# Pairing a minibinder with a strand of an AbiEii/AbiGii toxin

An exposed β-strand poses a double chemical problem: a partner has to satisfy its backbone hydrogen bonds while fitting the side chains on both faces. On this target, a bacterial nucleotidyl transferase of the AbiEii/AbiGii toxin family, those side chains are largely hydrophobic, with glutamates around the edges of the site. All structures and binding outcomes here came from computation, and none was measured.

Target sequence: MAKRQLTPEFREFLACLNRAGVEYLLVGGYAVNHYGYHRFTEDIDFWIAVSDDNFDRLLAAIRDFFGEDLAGLDKKFLQNNESLFLGGVPNKIEVFKHASGLEFSQAYPRRVETTIDGEPVKMICLTDLKTNKRASGRNKDLADLDNLP

Starting binder, 94 residues: MSLEDKLLQALARPDLNEAVRLAEEILKENPNDRIAKRVLKFKEGGLVFFDLEKLKAIIYYGKRPGGKPKKVDEVEDEEGNRFELYEFEDASSQ

Here is the predicted structure of the unmutated complex.
Amino acid sequence: MAKRQLTPEFREFLACLNRAGVEYLLVGGYAVNHYGYHRFTEDIDFWIAVSDDNFDRLLAAIRDFFGEDLAGLDKKFLQNNESLFLGGVPNKIEVFKHASGLEFSQAYPRRVETTIDGEPVKMICLTDLKTNKRASGRNKDLADLDNLP
Amino acid sequence: MSLEDKLLQALARPDLNEAVRLAEEILKENPNDRIAKRVLKFKEGGLVFFDLEKLKAIIYYGKRPGGKPKKVDEVEDEEGNRFELYEFEDASSQ
């Protein structure tokens, strides 16, 4: 039996994003693992397009995930906030608007479409992942960069 | 820095494990501390922590909440950072 990469909760959220047609890129530790540097990661990171239409799609995905509207989490909230974190201990889902060193409109057409645990995923390409890690410059980012092909 | 400020910073980071540890520590000395009590209730229906200065929202939950969040607090730390807290109402408690 193949090793599971996604928790059931992470897989469910990813499925919600896909069903709603959200424009997102999977980045961070899961992308690093995809490109061959297999290291522990607790969080799942989604970089999203900044547009009113994509915010509507994201809200639909979040409603699907929680089973109900979360009053107060609306388009104005998404317009005014850089990031949203969902989850309990120890794992969290991160959704955010800006990735250091990159523009979403340019990175998205370069995306890699693949699967993780049988779930479709839109993933940052390797070149852009390296650009992001270099621009971020934290010790963990530079360690990731050193270990990517 | 006060324990409550440390708690707010842990929530904003986010670091829920540290936030829970700090909330428990606070309650040992002040059993009626509002913020610490709200932090520990996340397991019942979730807690939205909103950092107004950094424009960051964090939804903590033990089980996935399904109800409407209701604003229950506003706090300011020693540095002037402002936060809002929301709790989810359990529909079954109606």
């Amino acid at each position: 039996m193949a090793k599971r990469q996604l928790t059931p909760e992470f897989r469910e959220f990813l499925a919600c994003l896909n069903r709603a047609g959200v424009e997102y890129l999977l980045v961070g530790g899961y992308a690093v693992n995809h490109y061959g540097y297999h290291r522990f990661t607790e969080d799942i990171d989604f970089w999203i397009a900044v547009s009113d239409d994509n915010f509507d799609r994201l809200l639909a995905a979040i409603r699907d995930f929680f089973g109900e509207d979360l009053a107060g989490l609306d388009k104005k909230f998404l317009q005014n906030n850089e990031s949203l974190f969902l989850g309990g201990v120890p794992n969290k889902i991160e959704v955010f608007k800006h990735a250091s060193g990159l523009e979403f409109s340019q990175a998205y057409p370069r995306r890699v479409e693949t699967t993780i645990d049988g779930e479709p995923v839109k993933m940052i390409c390797l070149t852009d992942l390296k650009t992001n890690k270099r621009a971020s410059g934290r010790n963990k980012d530079l360690a990731d960069l050193d270990n990517l092909p | 820095m006060s324990l409550e400020d440390k708690l707010l910073q842990a929530l904003a980071r986010p670091d829920l494990n540290e936030a829970v540890r700090l909330a428990e520590e606070i309650l040992k000395e002040n059993p009626n501390d509002r913020i610490a009590k709200r932090v520990l209730k996340f397991k019942e229906g979730g807690l939205v922590f909103f950092d107004l200065e950094k424009l960051k929202a964090i939804i903590y939950y033990g089980k996935r909440p399904g109800g409407k969040p209701k604003k229950v607090d506003e706090v300011e730390d020693e540095e002037g950072n402002r936060f809002e807290l929301y709790e989810f109402e359990d529909a079954s408690s109606q």

In the starting model, the binder's second strand, around residues 55 to 59, paired with the target backbone from E82 to G87. The loop after it lay over target F65 and F66, and the third strand met target L70 and A71. Each round made swaps in the reference, the best design up to that point, and was judged against it.

## Round 1: R64I, G66S, P69M

Computed binding went up with R64I, G66S and P69M together. In the binder's loop, R64 had formed a salt bridge with target E12, hydrogen-bonded to the backbone of target F65 and rested against F65 and F66. Isoleucine kept only the F66 contact. Serine 66 grazed target E68, and position 69, on the third strand, moved from target L70 and A71 to G72. The gain came despite lost polar contacts and could not be assigned to one swap. All three entered the reference.

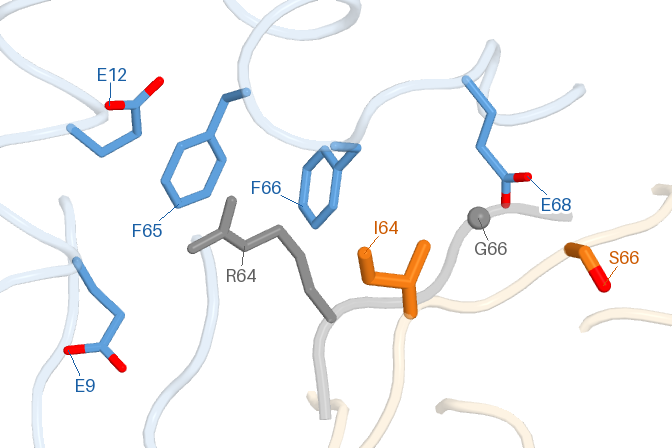
R64I and G66S near target E12, F65, F66 and E68, with old side chains in gray, new ones in orange and target residues in blue. Throughout, dashed lines are the polar contacts of just the one model drawn; the text goes by what most predictions agree on, which may be fewer bonds.

## Round 2: K56R, Y60K, I64Y

The combination of K56R, Y60K and I64Y was predicted to diminish binding sharply. On the binder's pairing strand, K56 had lain against target F85 and Y60 had brushed target G87, while I64 had met target F66. The variant could not be placed reliably on the target, leaving no new contacts to explain the loss.

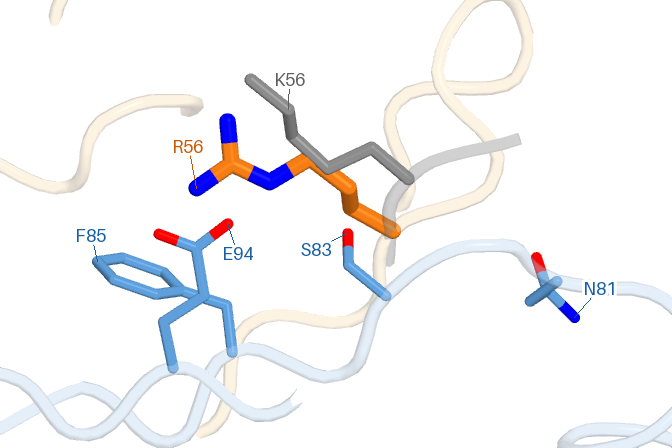
K56R beside target N81, S83, F85 and E94.

## Round 3: L55E

L55E alone made a better predicted binder. At the start of the pairing strand, leucine had touched target N81 and E82. Glutamate kept the N81 contact and the backbone hydrogen bonds to target E82 and S83. It formed no salt bridge, so the contacts did not explain the gain, though a polar side chain may suit these polar surroundings. The swap was carried forward.

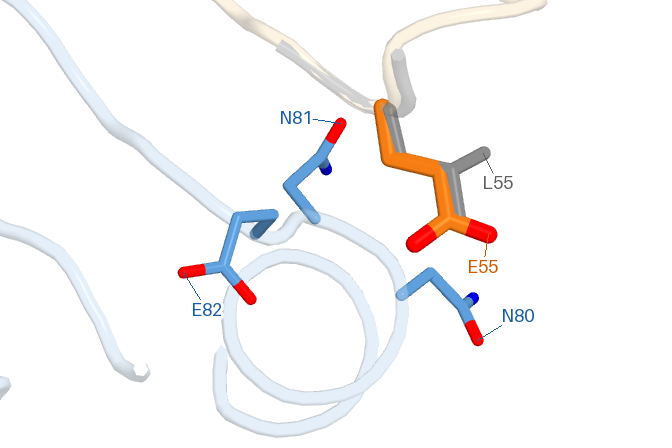
L55E with target N80, N81 and E82.

## Round 4: F50T

With F50T, the design scored above the reference. Both side chains, on the binder's first strand, rested against target F77. Elsewhere, binder A57 gained contact with target N81, and binder S66 settled against target E68. Removing a bulky ring may have let the binder seat more closely. T50 was kept.

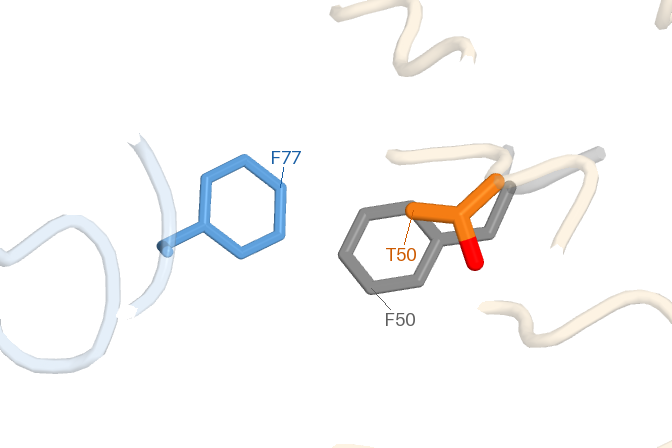
F50T next to target F77.

## Round 5: K68V

K68V left computed binding about level. Lysine and valine at this third-strand position both touched target A71, suggesting that the contact needed neither charge nor length. The reference retained lysine.

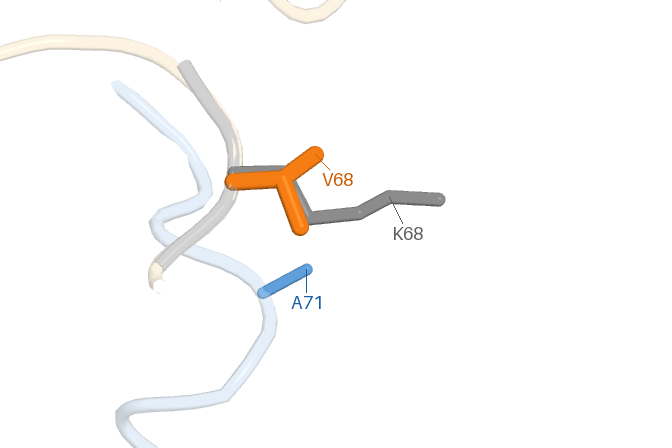
K68V next to target A71.

## Round 6: L16M, E55F, Y61I

A variant carrying L16M, E55F and Y61I was far less likely to bind, by the model. Binder L16, in the second helix, had touched target V89, and binder E55 had sat by target N81 and E82. Y61, just past the pairing strand, had hydrogen-bonded to target E9 and nestled against target F66, L86 and G87. Isoleucine has neither its hydroxyl nor its ring, making Y61I a plausible cause, but the swaps were not separated and no dependable pose emerged.

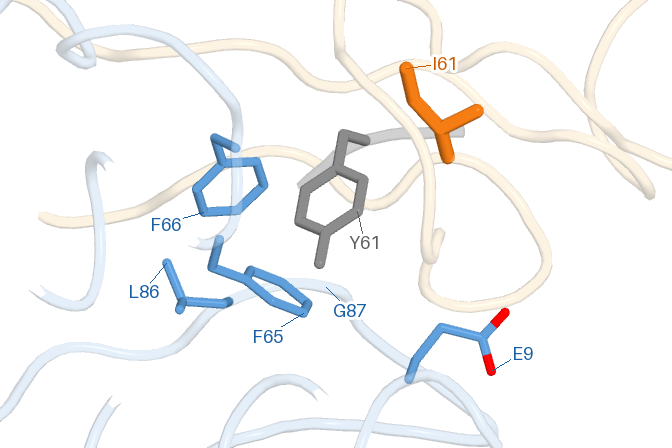
Y61I among target E9, F65, F66, L86 and G87.

## Round 7: P14G, E55D, S93E

Computed binding fell steeply after P14G, E55D and S93E. The binder's loop residue P14 had sat against target F85 and K92, whereas glycine only skimmed target V89 and K92. Aspartate 55 kept glutamate's contacts, and position 93 made no lasting contact in either form. Binder I59 and Y86 picked up target F66 and F77, respectively, but binder M69 lost a backbone hydrogen bond it had by then formed with target A71. That loss and the missing proline ring may both have contributed.

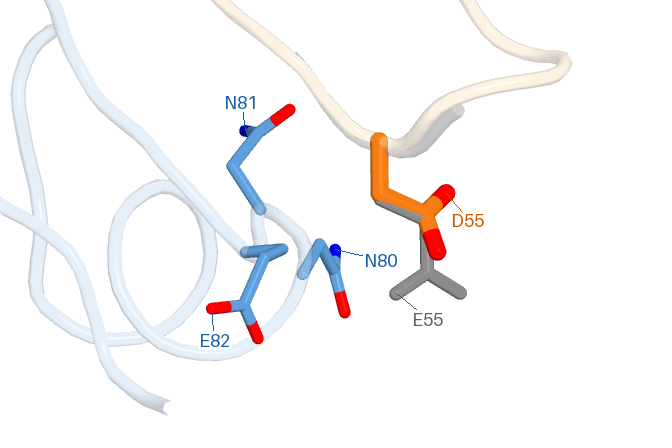
E55D with target N80, N81 and E82.

## Round 8: P14W, I64W, F88I

P14W, I64W and F88I produced a poorer predicted binder. Tryptophan 14 added target G87 to proline's contacts, and tryptophan 64 spread beyond target F66 to I62, L70, L73 and L86. On the fourth strand, isoleucine 88 touched target L70 as phenylalanine had. Binder G67 even gained a backbone hydrogen bond with target A71, and binder M69 reached target L70. The contacts offered no explanation for the decline, a reminder that a broader interface need not score higher.

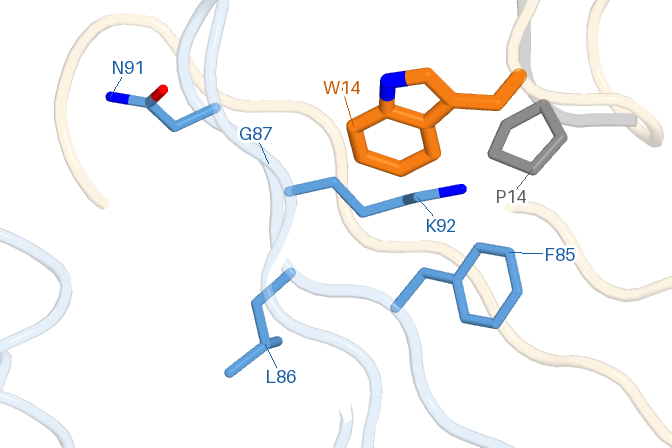
P14W beside target F85, G87 and K92.

## Round 9: I58M, I59Y

The pair I58M and I59Y scored far below the reference. Methionine 58 stayed against target F85. On the other face of the pairing strand, I59 had rested on target L84 and L86. Tyrosine kept L84 and the backbone pairing but left L86, reaching target L70 and L73 and hydrogen-bonding to the L73 backbone. Meanwhile binder L16, T50 and S66 lost their respective contacts with target V89, F77 and E68. Such scattered losses suggest that the larger ring may have shifted the whole binder.

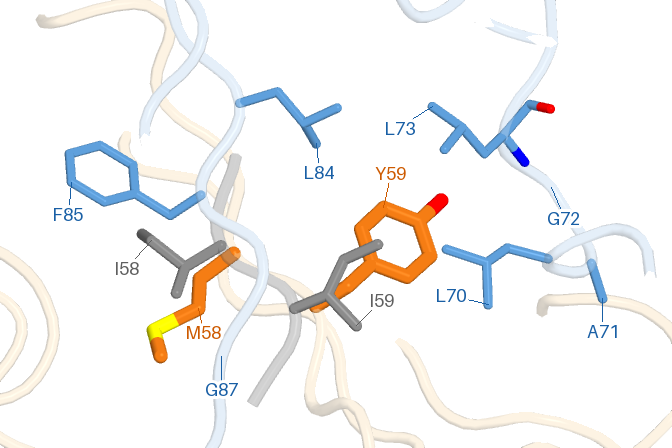
I58M and I59Y with target L70, L73, L84 and F85.

## Round 10: A57V, P65W

A57V with P65W was predicted to diminish binding greatly. In the middle of the pairing strand, valine kept alanine's contacts with target F77 and N81 and added target L84. Tryptophan 65 lay on target F66, as proline had. Binder Y86 gained target F77, but binder T50 lost it, and binder S66 and K68 came away from target E68 and A71. Crowding at 57 or a reshaped loop at 65 could account for this.

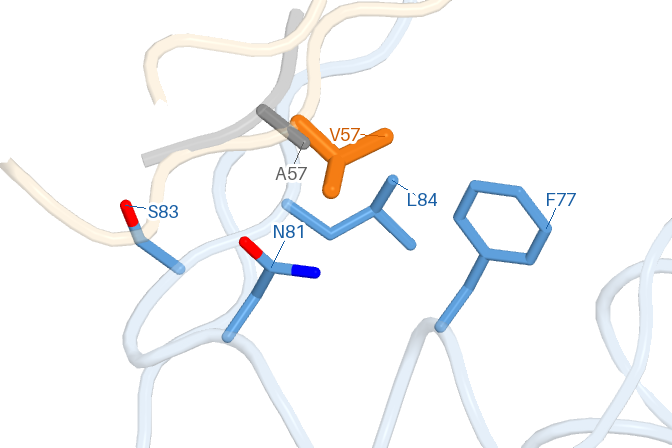
A57V among target F77, N81, S83 and L84.

## Round 11: M69P

Restoring proline with M69P sent computed binding down sharply. In the reference, methionine formed a backbone hydrogen bond with target A71 and lay along target G72, L73 and F77. Proline touched only A71 and G72, and binder T50 also lost target F77. Proline has no backbone NH to donate and little reach, which probably explains both the missing bond and the reduced packing. This isolated swap supported P69M as a contributor in round 1.

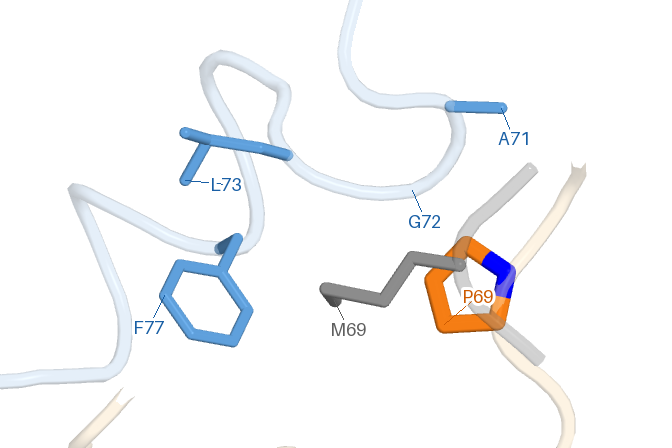
M69P with target A71, G72, L73 and F77.

## Round 12: L16N, K56V, F88Y

By the model, L16N, K56V and F88Y made the design less likely to bind. Asparagine 16 hardly reached target V89, where leucine had supplied a hydrophobic contact. Valine 56 added target S83 to lysine's F85 contact, and tyrosine 88 remained on target L70. Binder Y61 gained target F65, while binder M69 lost its backbone bond to target A71. The losses at 16 and 69 may have outweighed the additions.

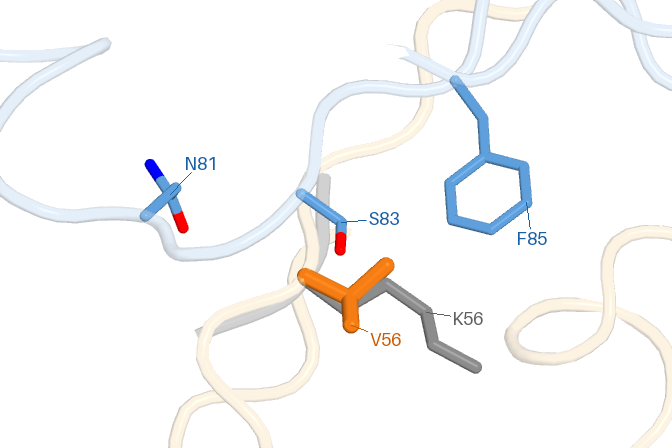
K56V beside target N81, S83 and F85.

## Round 13: E55D, P65D

E55D and P65D gave a much poorer predicted binder. Aspartate 55 kept the backbone pairing but no longer touched target N81. Aspartate 65 gave up proline's contact with target F66 and just grazed target E68. Trading a nonpolar ring for a negative charge near a glutamate was probably costly. However, both variants containing E55D fared badly, so the shorter acid could not be cleared.

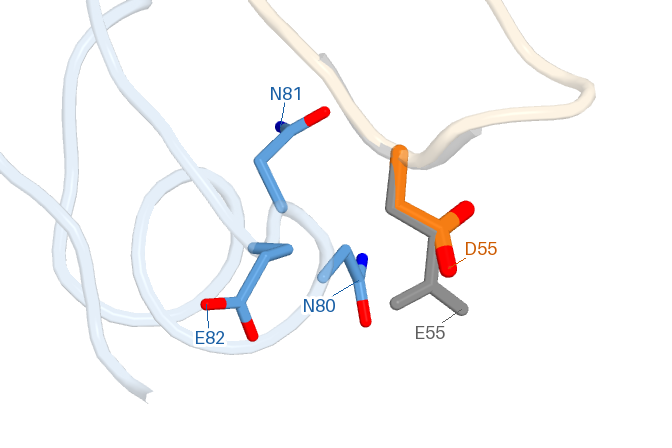
E55D alongside target N80, N81 and E82.

## Round 14: I59S

I59S by itself scored far below the reference. Isoleucine had covered target L84 and L86 while its backbone paired with target F85 and G87. The serine variant yielded no trustworthy pose. A small polar side chain would presumably leave those leucines uncovered and the pairing poorly supported. Together with round 9, this suggested a need for a medium-sized aliphatic residue.

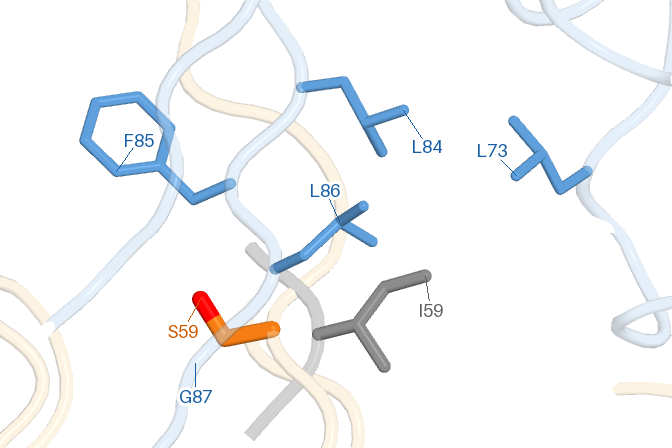
I59S with target L73, L84, F85, L86 and G87.

## Round 15: S66R

S66R made no clear difference to computed binding. Arginine kept serine's contact with target E68 and added a hydrogen bond to the backbone of target F66, but formed no salt bridge with the glutamate. The cost of ordering a long side chain may have offset the new bond. Serine stayed.

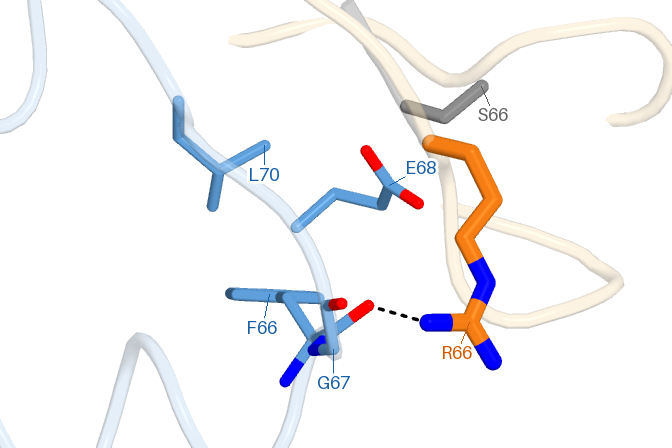
S66R near target F66, G67, E68 and L70.

## Round 16: F42V, I64R

F42V and I64R together were predicted to boost binding. Position 42, in the binder's third helix, made no persistent target contact before or after. Isoleucine 64 had touched only target F66; arginine recovered the salt bridge to target E12, the hydrogen bond to the F65 backbone and packing on both phenylalanines. Binder I59 also gained target F66 and L73, and binder G67 hydrogen-bonded through its backbone to target E68.

Arginine suits this spot chemically, with a stem that can lie on aromatic rings and a charged tip that reaches the acid. Round 1 may therefore have improved in spite of R64I, although an indirect benefit from F42V could not be excluded. Both swaps joined the reference.

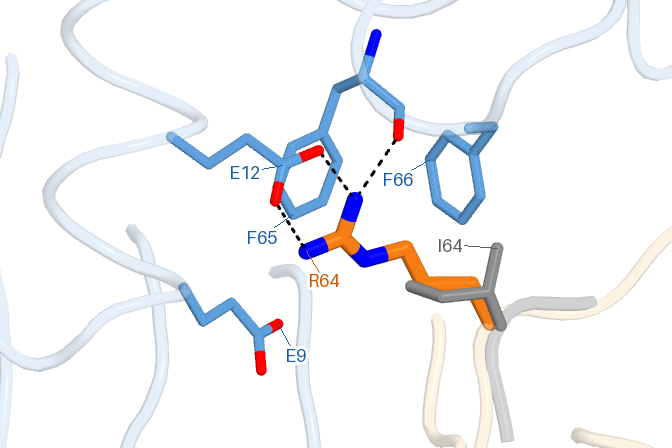
I64R with target E9, E12, F65 and F66.

## Round 17: K56Y, Y61D, K68Y

Computed binding dropped heavily with K56Y, Y61D and K68Y, and the variant's placement was uncertain. The binder's lysines had touched target F85 and A71. Aspartate 61 would remove the ring from target F66 and L86 and bring a like charge toward target E9. As in round 6, losing Y61 was a likely but unisolated cause.

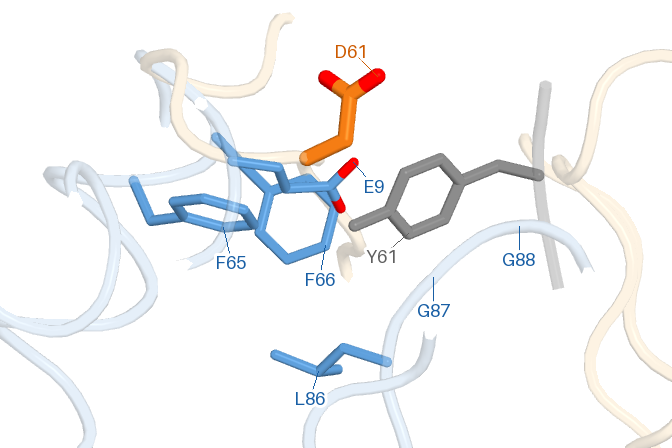
Y61D, with the variant laid onto the earlier design's pose, near target E9, F66, L86 and G87.

## The resulting design

The best design came from round 16. It differed from the start by F42V, F50T, L55E, G66S and P69M, had a confidently modelled interface and was a far better predicted binder.

Final sequence: MSLEDKLLQALARPDLNEAVRLAEEILKENPNDRIAKRVLKVKEGGLVFTDLEKEKAIIYYGKRPSGKMKKVDEVEDEEGNRFELYEFEDASSQ

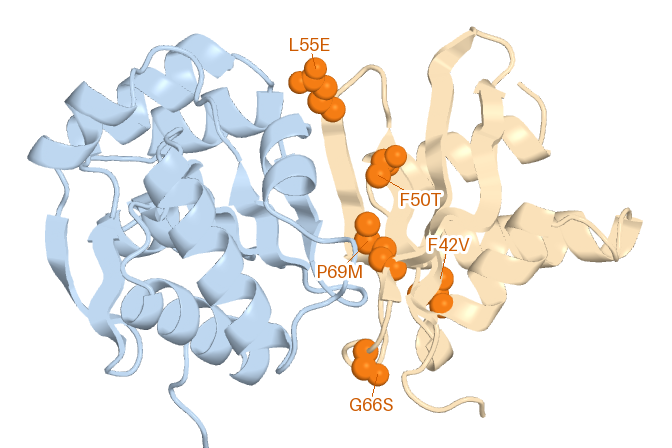
The final complex, with the target in pale blue, the binder in pale orange and side chains changed from the start as orange spheres.

## What the target wants

The predictions favored an intact strand pairing with target E82 to G87, anchored by binder I59 on target L84 and L86. They also favored methionine at binder position 69, with a backbone available to target A71 and a side chain long enough to reach target L73 and F77. Single swaps supported both positions, along with glutamate over leucine at binder 55 and threonine over phenylalanine at binder 50.

Evidence from combined swaps pointed to binder Y61 and R64, each of which joined packing on target F66 with a polar bond to a target glutamate. It also leaned toward keeping binder A57 small, L16 hydrophobic and the prolines at 14 and 65 in place. Binder positions 66 and 68 tolerated the alternatives tried.

The clearest things to avoid were serine at binder 59 and proline at 69. Aspartate at 55, 61 or 65 and extra bulk at 57 or 59 appeared only in variants with large predicted losses, though always alongside other swaps. Added contacts were a poor guide to predicted binding, especially when established ones were lost elsewhere.